The target is CsgE, a bacterial curli production assembly/transport component.

Target sequence: MLKKLILLVLLFTPVSQADEIELGGMVLDRTISRFGKDFFFYYTSYWRDIPSTNGITVVIHEQVYPQAGTYLWVEMEQTKIFQTYFGRRQNDVKKMAEKAILISINEVARVKADSVFDTPQDNNF

Starting nanobody, numbered sequentially along the chain like the target: EVQLVESGGGLVQTGGSLRLSCTASGSISSFFVMGWYRQVPGTQYELVAGILSSGTTDYEDSVKGRFTISRDNAKNTLYLQMNSLKPEDTGMYYCAGLLRRSGSYSWGQGTQVTVSS

Co-folded model of the target and the binder:
Amino acid sequence: MLKKLILLVLLFTPVSQADEIELGGMVLDRTISRFGKDFFFYYTSYWRDIPSTNGITVVIHEQVYPQAGTYLWVEMEQTKIFQTYFGRRQNDVKKMAEKAILISINEVARVKADSVFDTPQDNNF
Amino acid sequence: EVQLVESGGGLVQTGGSLRLSCTASGSISSFFVMGWYRQVPGTQYELVAGILSSGTTDYEDSVKGRFTISRDNAKNTLYLQMNSLKPEDTGMYYCAGLLRRSGSYSWGQGTQVTVSS
Repeated sequence: MLKKLILLVLLFTPVSQADEIELGGMVLDRTISRFGKDFFFYYTSYWRDIPSTNGITVVIHEQVYPQAGTYLWVEMEQTKIFQTYFGRRQNDVKKMAEKAILISINEVARVKADSVFDTPQDNNF
Repeated sequence: EVQLVESGGGLVQTGGSLRLSCTASGSISSFFVMGWYRQVPGTQYELVAGILSSGTTDYEDSVKGRFTISRDNAKNTLYLQMNSLKPEDTGMYYCAGLLRRSGSYSWGQGTQVTVSS
């Protein structure tokens, strides 16, 4: 299989510095509350170990409802992949972030597969 | 490089049970995530059940309440207990794991599960 040969063409994107180091995808923090910041912290602590995230953007959103709690959702490449509510009663924020990561691992694979399949070999013959 | 070897697949009638095992050649505690994937012919792989190193689990909706993922670090083995099996559970089941700071999954060779009516 010649998967590695194609990488030589991509490496012309100059190794941009970073790099022969694989840069992970971005996780943008749109959270507001302490629970949201804790979720973001736990989520990102796992995110860096997910392979093949380069070029993928995740946004962690929060809508706070005073007296009712917060609605949090995770968006990957414009698709909501996870959602949860944190009430004023203690929720296990770490456990919810871990569930979001399990879902994210699968969604990264789908996004990368779709990118490959949806990019026809257009050679302008 | 940690190798993964699945076992425990086979033919079972609807309503039956199977327990899949996945034995690692090295320490299973080195994986930050492990899981069971299945492939029904003509489809993509789907995650059936996953477990983080913390012990947190998650399941595909169609198997919730019927399947249980677990691991035994002392035996370097990941398990999938499959109960109340249905014909749509038929497929090739793969064990997979991701080492911290790895760039890839480690995959087993798969074990066939066939559920007859």

Nothing here is measured in a lab: every structure and every effect on binding is a computed prediction.

## Variant 1: G50L, T56R, L98T

Carrying G50L, T56R and L98T, the binder is predicted to be severely impaired relative to the starting design, our first reference. In that design, G50 in CDR2 grazes target L102, T56 in the same loop hydrogen-bonds to and packs against target E98, and L98 in CDR3 rests on target P51. The variant cannot be placed reliably, so we have no new contacts to read and cannot single out a mutation.

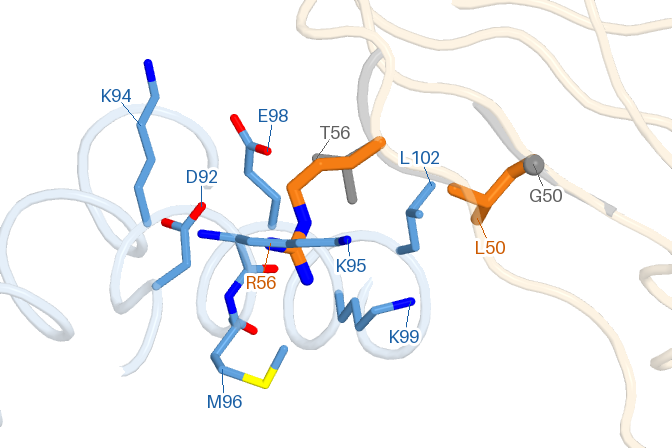
T56R and G50L overlaid on the earlier pose near target K95, E98, K99 and L102, with old side chains gray, new ones orange and target residues blue. These views use one predicted model apiece and draw its polar contacts as dashes; only those that persist from model to model count as bonds in the text.

## Variant 2: G50K, S54R, L98H

Adding G50K, S54R and L98H should make binding far weaker, and no trustworthy pose emerges. The original S54, in CDR2, supplies a second hydrogen bond to target E98. The variant removes that hydroxyl and puts polar groups beside the target's nonpolar L102 and P51, any of which could be costly.

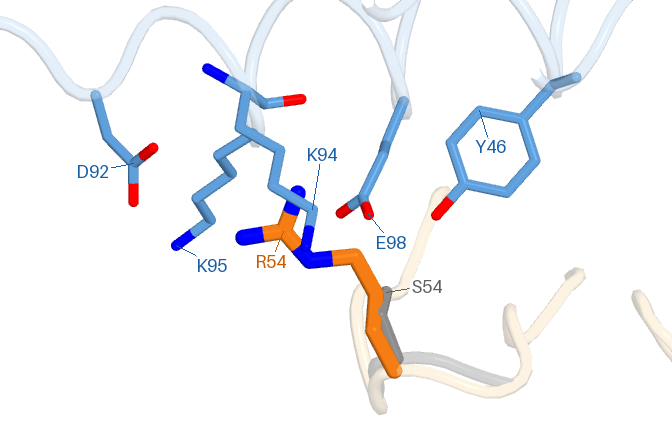
S54R overlaid on the earlier pose near target Y46, K94, K95 and E98.

## Variant 3: S54R

With S54R alone, predicted binding deteriorates sharply, again without a reliable pose. Arginine might seem a natural partner for target E98, but it is much longer than serine, and target K94 and K95 lie nearby. The site probably needs a short hydrogen-bond donor. This mutation could by itself account for variant 2.

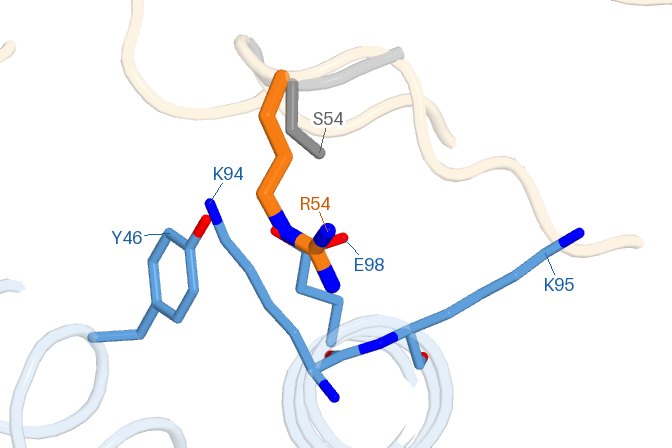
S54R overlaid on the earlier pose beside target Y46, K94, K95 and E98.

## Variant 4: G50D, T56M, L98F

The computed effect of G50D, T56M and L98F is a large reduction in binding, with no dependable pose. Methionine cannot replace the hydrogen bond from binder T56 to target E98, aspartate brings charge toward target L102, and phenylalanine adds bulk at target P51. Their separate costs are unknown.

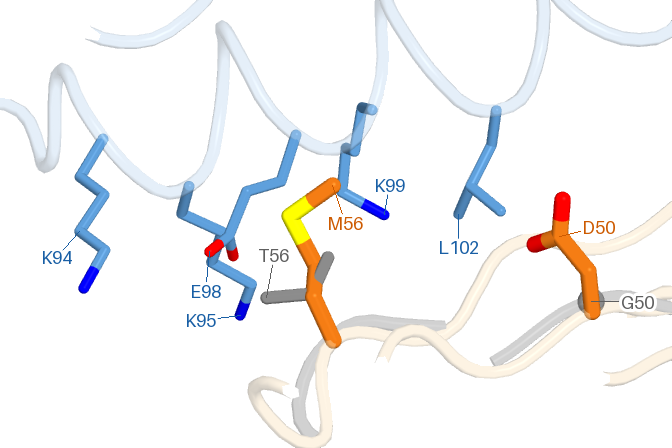
T56M and G50D overlaid on the earlier pose near target E98, K99 and L102.

## Variant 5: S54R, L98E

Carrying S54R and L98E, the nanobody is predicted to be a far weaker binder than the reference, and its placement is uncertain. Glutamate seems a poor substitute for leucine against target P51, with the target's acidic D49 nearby. However, S54R is already very damaging alone, so we learn little about L98E.

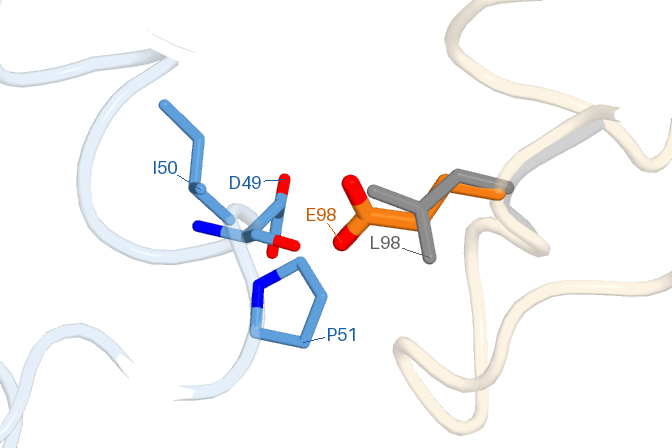
L98E overlaid on the earlier pose near target D49, I50 and P51.

## Variant 6: T56R

Relative to the reference, T56R greatly weakens the modelled association and leaves no convincing pose. Threonine both hydrogen-bonds to and packs against target E98, whereas a long cation may overshoot it and meet target K95 and K99. This mutation would suffice to explain variant 1. As at binder position 54, an opposite charge does not guarantee a fit.

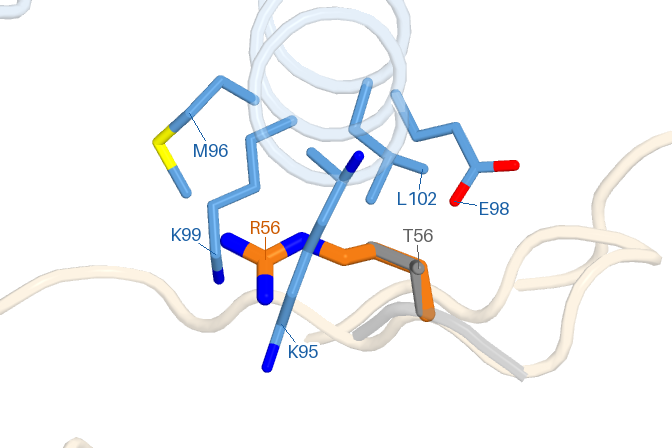
T56R overlaid on the earlier pose near target K95, E98, K99 and L102.

## Variant 7: I51R, Y105M

Carrying I51R and Y105M, the binder is essentially unchanged in predicted binding. In CDR2, binder residue 51 only brushes target L102, whether isoleucine or arginine. In CDR3, M105 keeps the tyrosine's faint contacts with target P51 and I105 and adds one with target N124. Such marginal contacts may explain the tolerance. The starting design remains the reference.

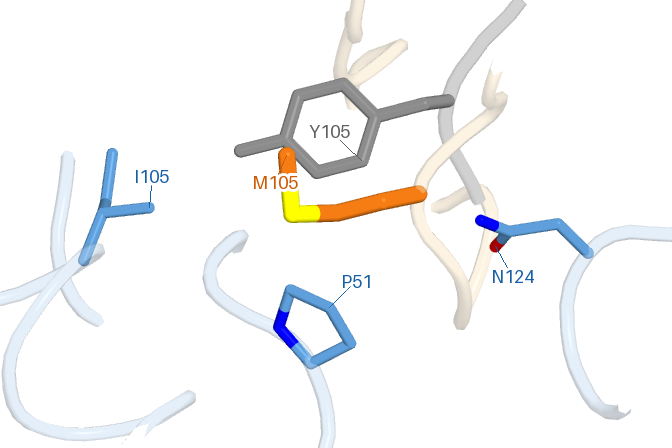
Y105M beside target P51, I105 and N124.

## Variant 8: T57D, D58N

Adding T57D and D58N should make binding tighter. The contacts of these CDR2 residues stay the same: 57 keeps a backbone hydrogen bond to target K99, and 58 still lies against target L102. Together the mutations move a negative charge toward the lysine and leave a neutral amide on the leucine. That plausibly helps, though neither is tested alone. This variant becomes the reference.

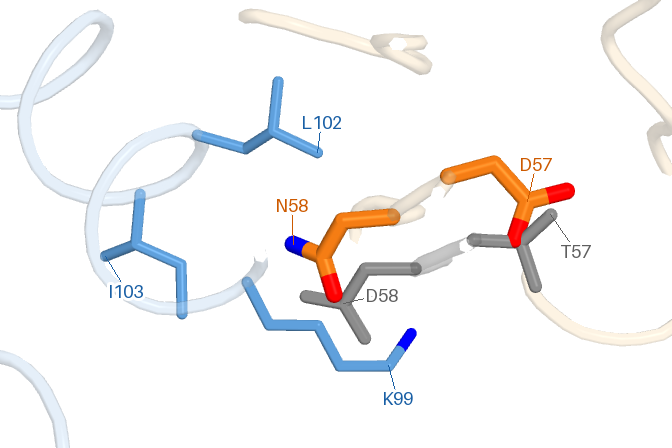
T57D and D58N beside target K99, L102 and I103.

## Variant 9: T56S

With T56S, predicted binding deteriorates against the new reference. Serine keeps the hydrogen bond and packing with target E98 but loses the packing on target K99 that threonine now makes. The pose shifts, and binder R100 in CDR3 stops packing against target D49. Threonine's methyl group therefore seems to matter alongside its hydroxyl, and we keep T56.

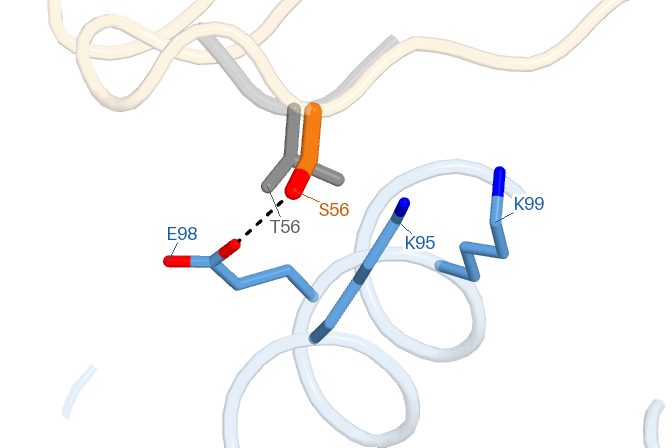
T56S beside target K95, E98 and K99.

## Variant 10: I51V, L98R

The predicted effect of I51V and L98R is a reduction in binding. Binder V51 still skims target L102, and R98 still packs on target P51, but the pose moves. Binder F32 in CDR1 loses its packing on target Y46, and binder R100 loses both its packing and its salt bridge with target D49. L98R is the likelier cause, given its charge and more central contact, but it is not isolated. Neither mutation is kept.

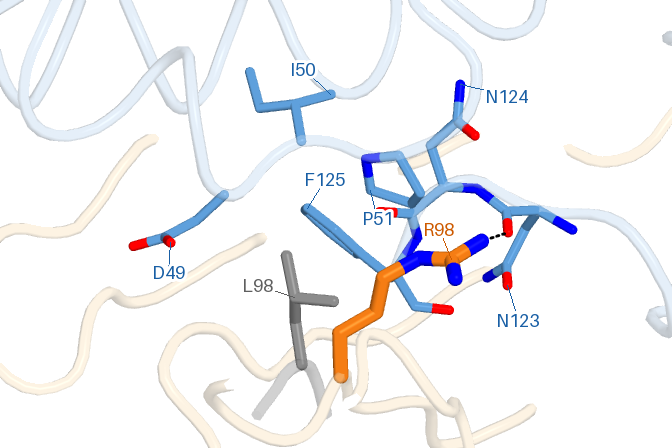
L98R near target D49, I50, P51 and F125.

## Variant 11: L52Y, L98F, R101K

Carrying L52Y, L98F and R101K, the nanobody is expected to bind far more weakly than the reference, and it has no reliable pose. Binder L52 in CDR2 normally nestles against target Y46, E98 and L102, where a rigid ring may not fit. Yet L98F also adds bulk at target P51, and R101K alters a CDR3 residue lightly touching target D49, so the cause stays open.

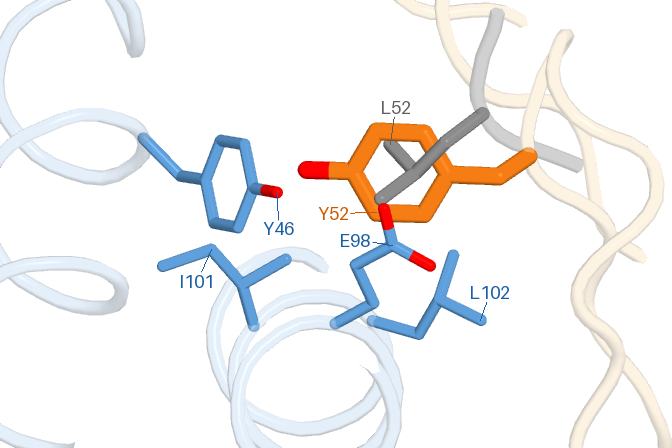
L52Y with target Y46, E98, I101 and L102.

## Variant 12: L52M

Relative to the reference, L52M strengthens the modelled association. Methionine retains the leucine's contacts with target Y46, E98 and L102 and also reaches target I101. The pose adjusts, and binder T56 gains packing on target K95. A flexible, unbranched side chain apparently fills this largely hydrophobic site more completely. This variant is the new reference.

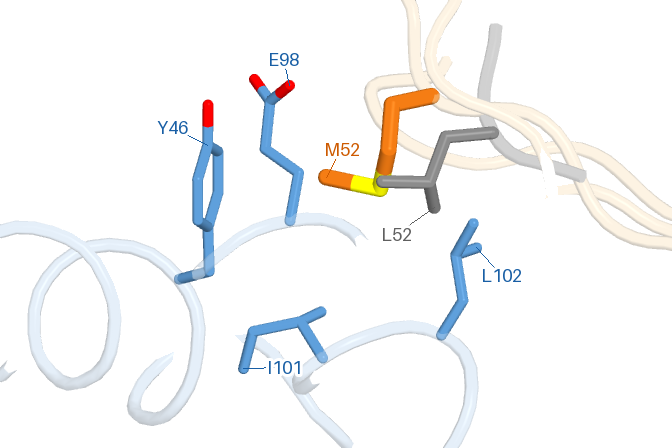
L52M among target Y46, E98, I101 and L102.

## Variant 13: N58Y, G103I

Carrying N58Y and G103I, the binder is impaired in predicted binding. Y58 keeps the contact with target L102 and extends to target I103, while binder residue 103 in CDR3 only grazes target P51, before and after. These contacts do not explain the decline, although replacing glycine could strain the loop. The reference stands.

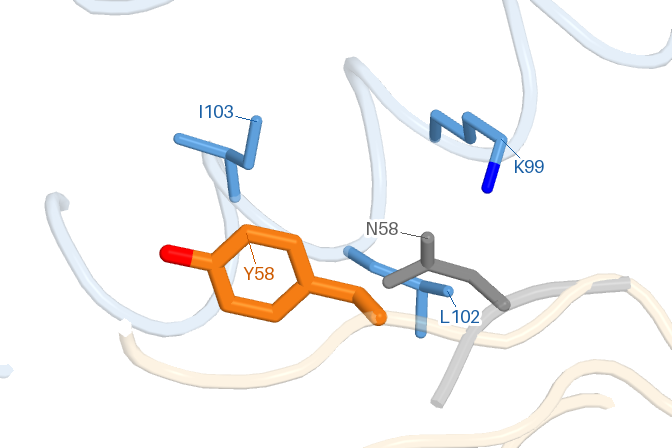
N58Y beside target K99, L102 and I103.

## Variant 14: G50S, R101I

Adding G50S and R101I should make binding weaker. Binder S50 touches target L102 as lightly as glycine does. Binder R101 makes a backbone hydrogen bond to target D49 in the reference, whereas isoleucine holds no lasting target contact. Binder V33 gains packing on target L102, but binder T56 loses target K95 and binder Y105 no longer packs on target I105. The lost hydrogen bond may contribute, though the mutations cannot be separated. Both are dropped.

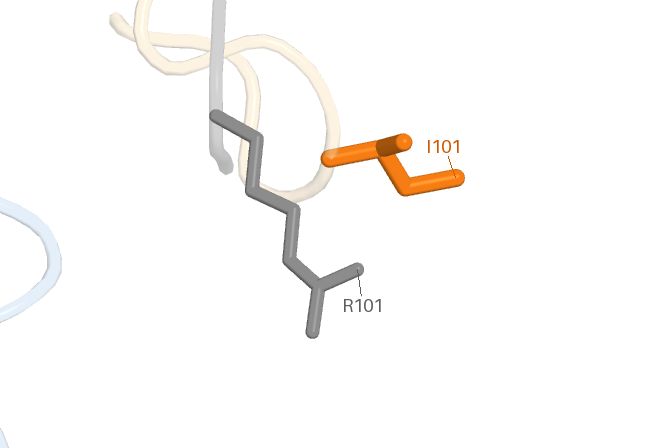
R101I, with the old binder overlaid on the new pose and no target residue close enough to draw.

## Variant 15: S30R, V33I, Y105W

With S30R, V33I and Y105W, predicted binding improves. In CDR1, residue 30 makes no persistent contact either way, and I33 packs on target I105 as valine does. Binder W105 keeps the tyrosine's packing on target P51 and I105. Elsewhere, binder L98 gains target I50, and framework L47 shifts its packing from target N106 to I105. Larger nonpolar side chains may fill this patch better, but no single mutation can take the credit. All three are kept.

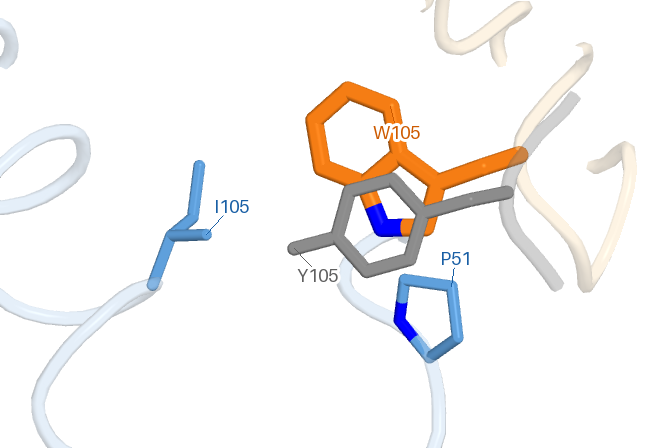
Y105W against target P51 and I105.

## The resulting design

Variant 15 is the best overall, combining S30R, V33I, L52M, T57D, D58N and Y105W. Its interface is modelled with confidence, and it is predicted to bind far better than the starting design.

Final sequence: EVQLVESGGGLVQTGGSLRLSCTASGSISRFFIMGWYRQVPGTQYELVAGIMSSGTDNYEDSVKGRFTISRDNAKNTLYLQMNSLKPEDTGMYYCAGLLRRSGSWSWGQGTQVTVSS

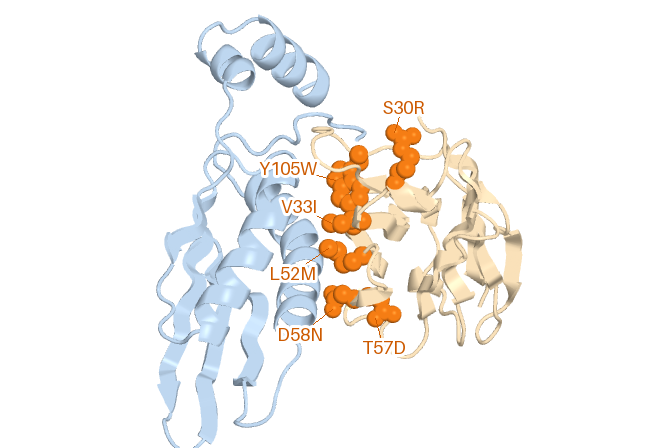
The whole final complex, with the target pale blue, the binder pale orange and side chains that differ from the start as orange spheres.

## What CsgE wants from a binder

Along the target helix carrying E98 and L102, the predictions favor short hydroxyl side chains at binder positions 54 and 56, both bonding to E98, with threonine preferred at 56. Flexible methionine suits binder position 52, against target Y46 and L102. Binder D57 and N58 are favored as a pair: in the final model, D57 forms a salt bridge with target K99 and N58 packs on target L102 and I103.

The target's I50, P51 and I105 favor nonpolar partners, supplied by binder I33, L47, L98 and W105. Target D49 is held by a salt bridge from binder R100, a backbone hydrogen bond from R101 and packing from F32. The framework contributes too, with binder Y37, Y45 and W107 on target F125 and binder E60 hydrogen-bonding to target N106.

The predictions argue most clearly against arginine at binder position 54 or 56, and against trimming T56 to serine. Every variant that replaces binder G50, L98 or R101 also fares worse, but always with other mutations present, so keeping those residues is a more tentative preference.